# Mutating a minibinder against a PpiC domain-containing protein

The target is a PpiC domain-containing protein from Nitrospinota, and the sequence used here may be just one domain of it. The binding site is mostly helical, a hydrophobic patch bordered by charged side chains.

Target sequence: MAGATHQIQIRHILVEKKEVADLLIETITSIPTETGRVQMLMKLAAKYSICPESKEDGGNLGWLEVGWNKNDPRQPRGGFKSLDNTELNDFILDGVEKMTLMKGKVFGPFESYEGFHVGIICQEVKLDRIL

Starting design, a 70-residue minibinder: GPGESPFDKGLSPAQKRESAATMANFQAKLLRGFIASPKRLSRAFDDYLAEGMKHSPPEVRALLRQLRAQ

The target's patch includes V20, L23, L24, M40, L44 and Y48, with E26, K43 and K47 around it. The binder lays its first helix across this surface, while its N-terminal loop reaches target M42 and K43 and its second helix meets target Y48.

All structures here are computed, and every verdict on binding comes from a prediction of the interface rather than a measurement. Each variant is made from the running best and compared with it, beginning with the starting design.

1. L41P changes a binder loop leucine that has no steady contact with the target. The variant ranks higher and becomes the running best. Proline makes no steady contact either, so the benefit is probably indirect, perhaps from its ring restricting the loop to a useful shape.

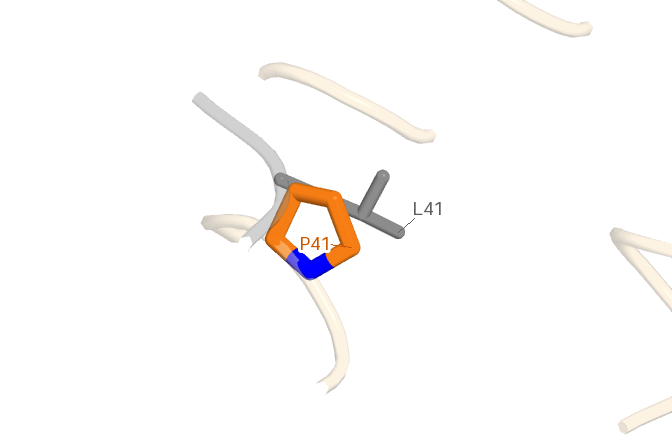
L41P, with the old side chain gray and the new one orange; target residues, blue in other close-ups, are too distant to draw. Throughout, dashed lines are the polar contacts of just the one model drawn; the text counts only contacts that most of the models share.

2. Q27E puts a charge on the first helix, where glutamine hydrogen-bonds to target Y48. The mutation is predicted to be tolerated, with no clear gain, and is not kept. Glutamate preserves the bond, rests against that tyrosine and forms a salt bridge with target K47. Binder L11 and G52 also pick up contacts. The cost of stripping water from the charges may offset these additions.

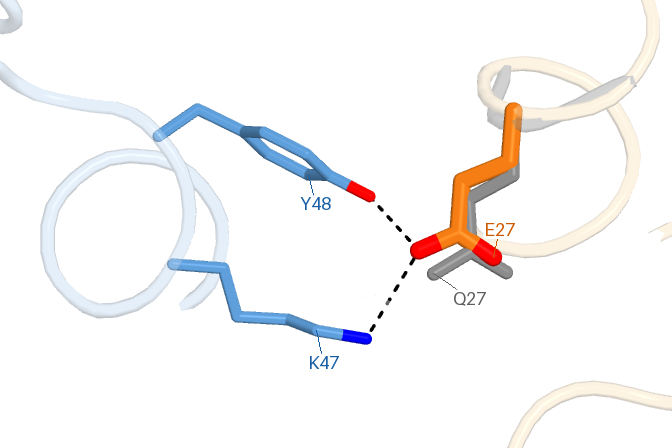
Q27E beside target K47 and Y48.

3. S5A and F7P alter the N-terminal loop, where serine touches target K43 and phenylalanine lies against target M42, K43, D57 and G58. The pair scores below the running best. The pose shifts and binder T22 meets target I31, but alanine only grazes target M42, and proline target Q39. Lost packing or a reshaped backbone could be responsible, and neither mutation can be blamed alone.

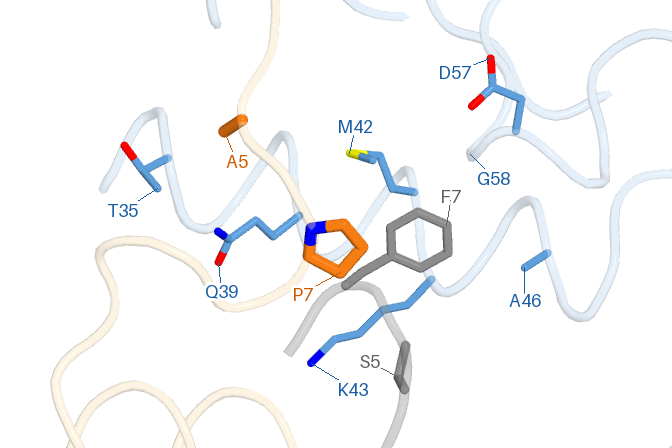
S5A and F7P, with target residues including Q39, M42, K43, D57 and G58.

4. M23N replaces a first-helix methionine that nestles against target K43 and L44. The result is a large predicted loss. Asparagine only brushes target M40, L44, K47 and Y48. It is probably too short and polar to fill a space lined by leucine and the hydrocarbon stem of lysine.

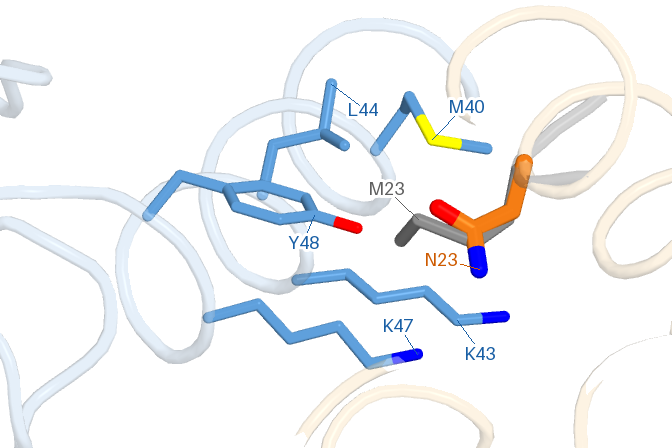
M23N among target M40, K43, L44, K47 and Y48.

5. F26Q swaps out the first-helix ring that contacts target L23, L24, T27, L44 and Y48. This variant ranks far lower. The binder can no longer be placed reliably, so glutamine's contacts are unknown. The likely explanation is that a polar amide cannot replace a broad aromatic face on the hydrophobic patch.

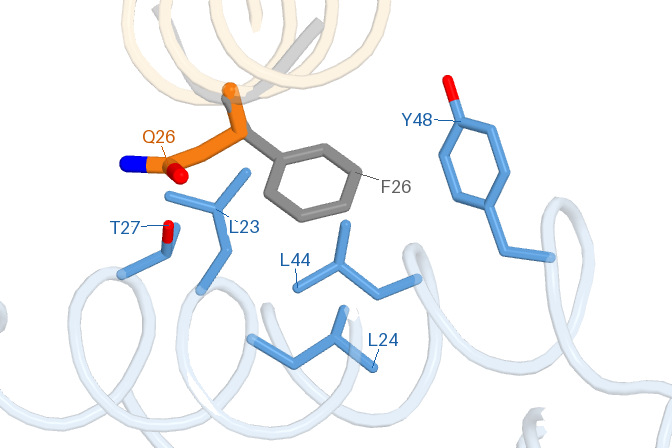
F26Q laid onto the earlier design's pose, with target L23, L24, T27, L44 and Y48.

6. A28K introduces lysine at a first-helix position with no consistent target contact. It is predicted to be advantageous and is carried forward. The lysine finds no steady target partner, although the backbone of binder G52 gains a hydrogen bond to target K47. A subtle adjustment in how the helices sit may be involved.

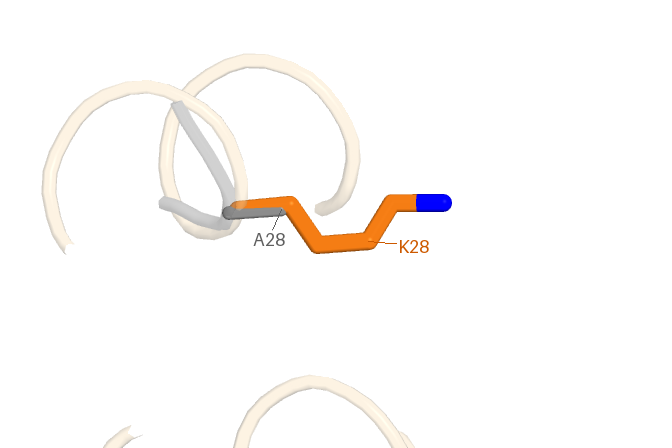
A28K, with no target residue near enough to draw.

7. A21E replaces another first-helix alanine that lacks a steady target partner. The variant scores above the running best and takes its place. Glutamate also stays off the target, and the bond from binder G52 to target K47 disappears, so contacts do not explain the gain. One possibility is that pairing with binder R17, a turn away, steadies the helix.

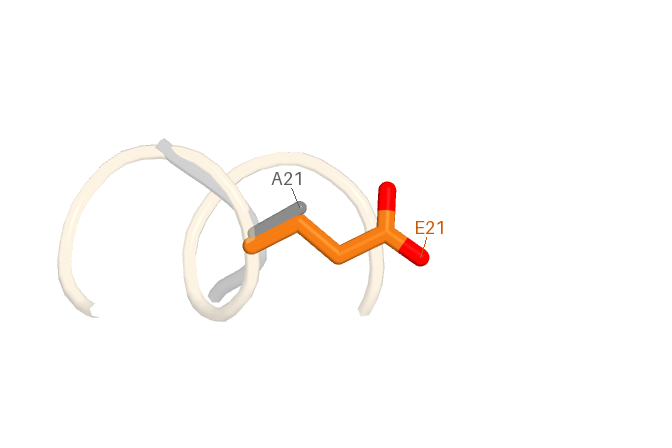
A21E, with no target residue within drawing range.

8. D46L exchanges a second-helix aspartate, which makes no lasting target contact, for leucine. A predicted gain follows, and the mutation stays. Leucine adds no lasting contact of its own. It generally suits a helix better than aspartate does, so it may support the binder's fold.

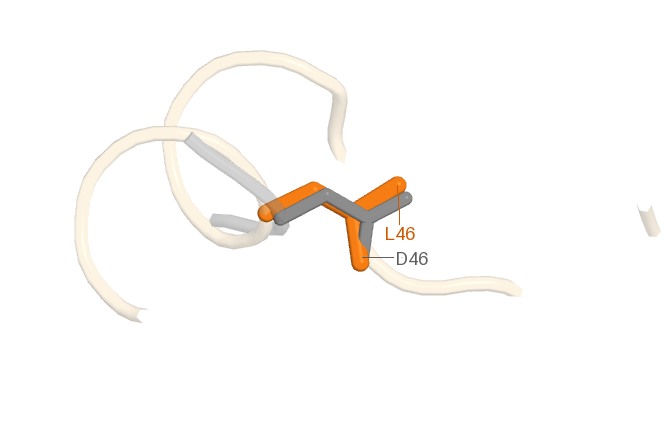
D46L, too far from the target for any of its residues to appear.

9. T22I makes a first-helix residue that touches target M40 more hydrophobic. The ranking is essentially unchanged, and threonine remains. Isoleucine reaches target I31 as well as M40. Both are suitable nonpolar partners, but the extra packing seems to add little.

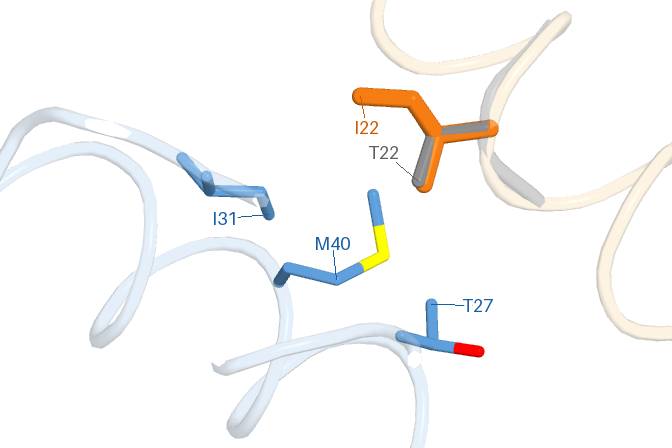
T22I near target T27, I31 and M40.

10. K29R changes a first-helix lysine that lies along target L23 and forms a salt bridge with target E26. It scores level with the running best and is set aside. Arginine reproduces both interactions, presumably because it too offers a hydrocarbon stem with a positive tip.

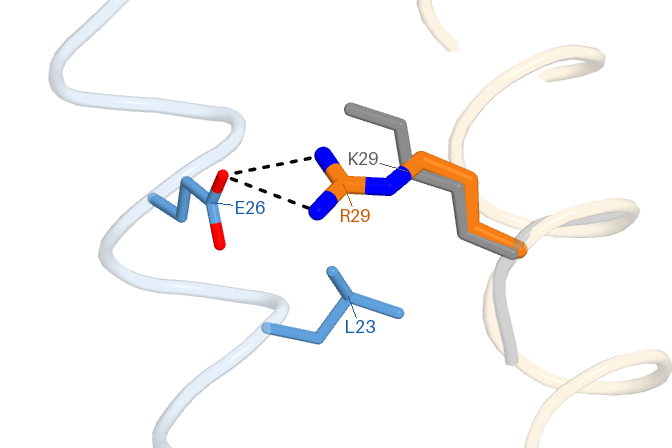
K29R with target L23 and E26.

11. L11A trims an N-terminal loop leucine that only skims target Q39. The prediction is that this is tolerated, and the running best stands. Alanine has no steady target contact, suggesting that the glancing touch contributes little.

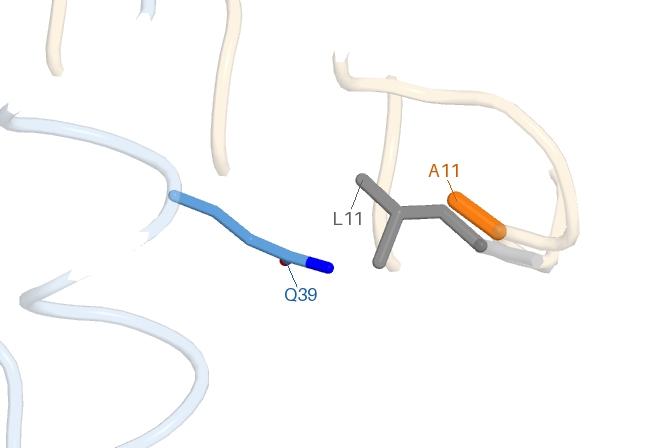
L11A next to target Q39.

12. M23W puts tryptophan in place of the methionine, which now contacts target K43, L44 and K47. The mutation is predicted to be severely damaging. Tryptophan keeps those partners and adds target Y48, but the backbone of binder G52 loses its hydrogen bond to that tyrosine. The rigid ring may crowd its neighbors. Together with M23N, this suggests a space suited to a flexible, medium-sized hydrophobic side chain.

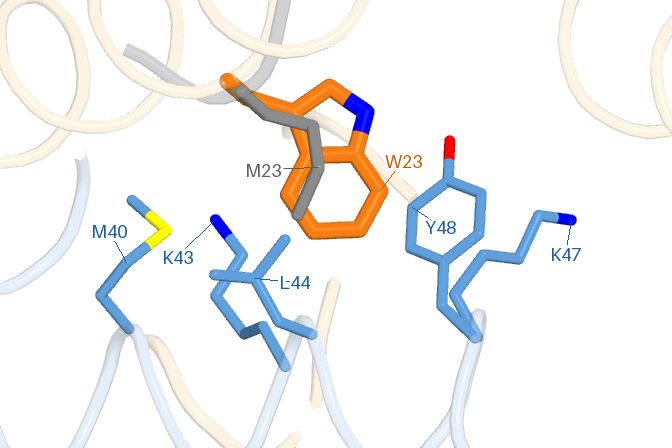
M23W among target M40, K43, L44, K47 and Y48.

13. F7Q makes the loop residue lying against target M42, K43 and G58 polar. The variant ranks about the same and is not adopted. Glutamine still packs against target M42 and K43, though not G58. An aromatic ring appears dispensable here, so the loss in variant 3 may owe more to proline or to S5A.

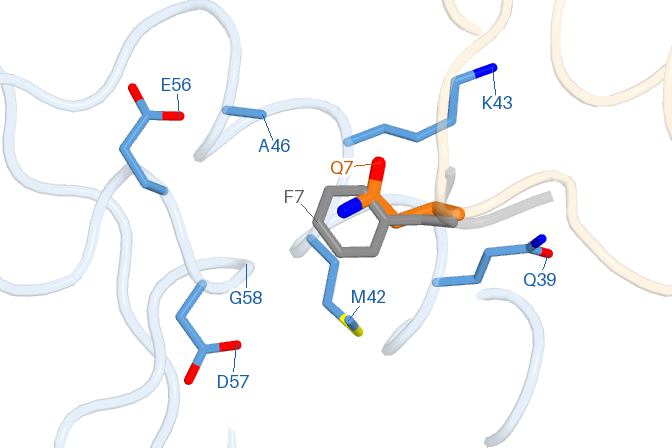
F7Q with nearby target residues, including M42, K43 and G58.

14. S19D places an acid on the first helix, where serine hydrogen-bonds to target K43. There is no clear predicted gain or loss, so serine stays. Aspartate forms a salt bridge with that lysine and packs against it and target M40, while binder L11 settles onto target Q39. Either a neutral or a charged partner seems to satisfy the lysine.

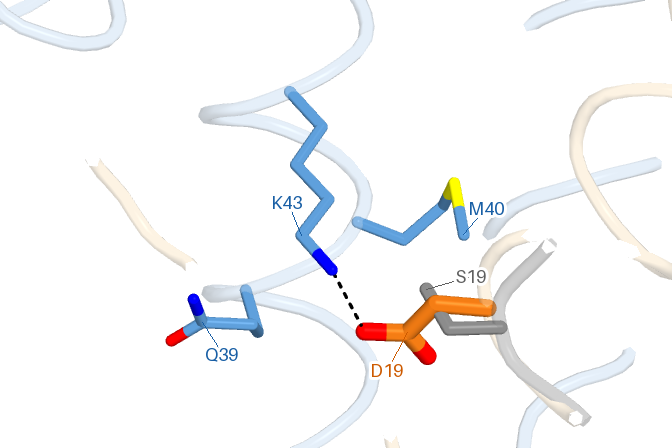
S19D beside target Q39, M40 and K43.

15. S5E and Q27E add acids where the loop serine touches target K43 and the helix glutamine hydrogen-bonds to target Y48. Together they rank higher, and both are kept. Binder E5 only grazes target K43, while E27 forms a salt bridge with target K47 and both bonds to and rests on target Y48. Binder M53 now meets that tyrosine too, and binder S56 hydrogen-bonds to target K47. Meanwhile, binder F34 leaves target V20, and binder G52 loses its bond to target Y48. Negative charge plausibly suits this lysine-rich edge, but Q27E alone is neutral in an earlier background and S5E is never tried alone, so the credit belongs to the pair.

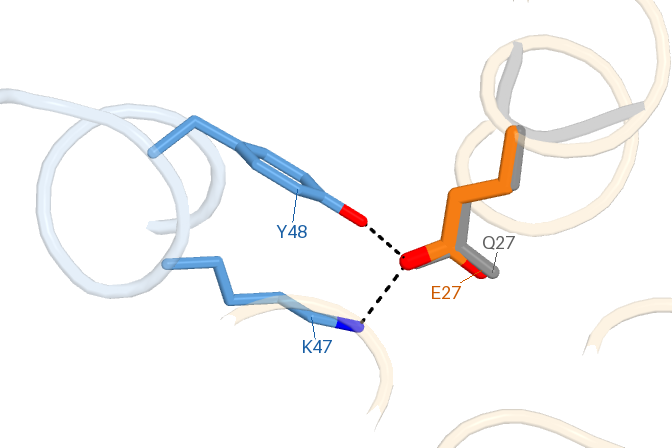
Q27E with target K47 and Y48.

16. F7L substitutes leucine for the loop phenylalanine that contacts target M42, K43 and G58. It roughly ties with the running best, which keeps phenylalanine. Leucine holds on to target M42 and K43, and binder F34 regains target V20. As with glutamine, a medium-length side chain seems sufficient.

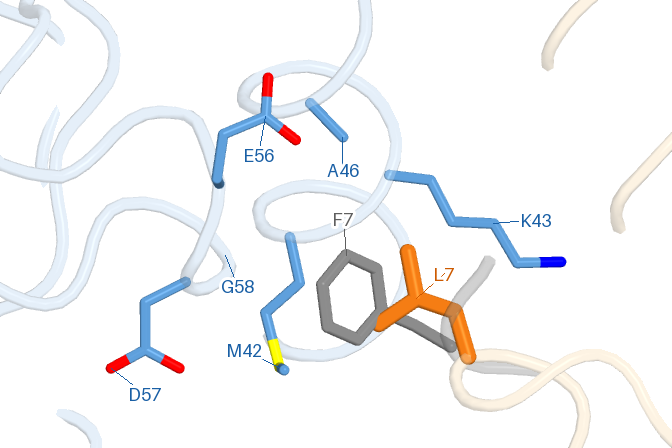
F7L with target residues including M42, K43 and G58.

17. T22I is tried in the updated background, where threonine still touches target M40. It is predicted to be tolerated without benefit and is left out. Isoleucine again adds target I31, and binder F34 returns to target V20. The repeat suggests that more hydrophobic contact at this spot matters little.

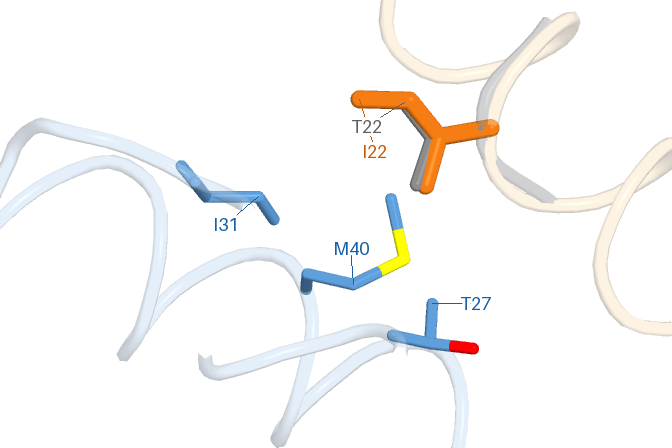
T22I alongside target T27, I31 and M40.

The best design overall is variant 15, which carries S5E, A21E, Q27E, A28K, L41P and D46L. It ranks far higher than the start, and its interface is predicted with confidence.

Final sequence: GPGEEPFDKGLSPAQKRESAETMANFEKKLLRGFIASPKRPSRAFLDYLAEGMKHSPPEVRALLRQLRAQ

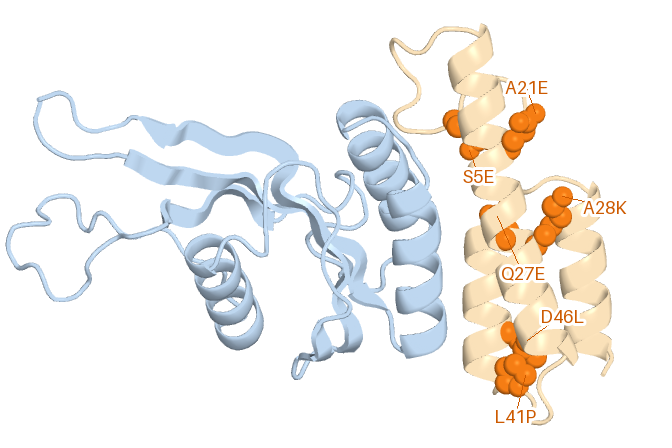
The final complex, with the target pale blue, the binder pale orange and side chains that differ from the start as orange spheres.

## What this target wants from a binder

The predictions favor a helix with a well-fitted hydrophobic center. Binder F26 spreads an aromatic ring over target L23, L24, T27, L44 and Y48, while binder M23 fits a flexible nonpolar chain against target K43, L44 and K47. Binder L30, F34, F45, Y48 and M53 extend the packing, though no variant tests them.

Around that center, the favored design complements the target's charges. Binder D8 and S19 engage target K43, binder E27 and S56 engage target K47, and either lysine or arginine at binder position 29 pairs with target E26. Glutamates at binder positions 5 and 27 are favored together. There is latitude elsewhere in the binder: position 7 accepts phenylalanine, leucine or glutamine, position 19 serine or aspartate, and position 22 threonine or isoleucine.

The predictions argue against polar replacements at binder positions 23 and 26, a bulky ring at 23, and combining S5A with F7P. Extra contacts alone often leave the ranking unchanged. Most of the predicted gains come from residues with no steady target contact, so positions that may support the binder's own shape deserve attention too.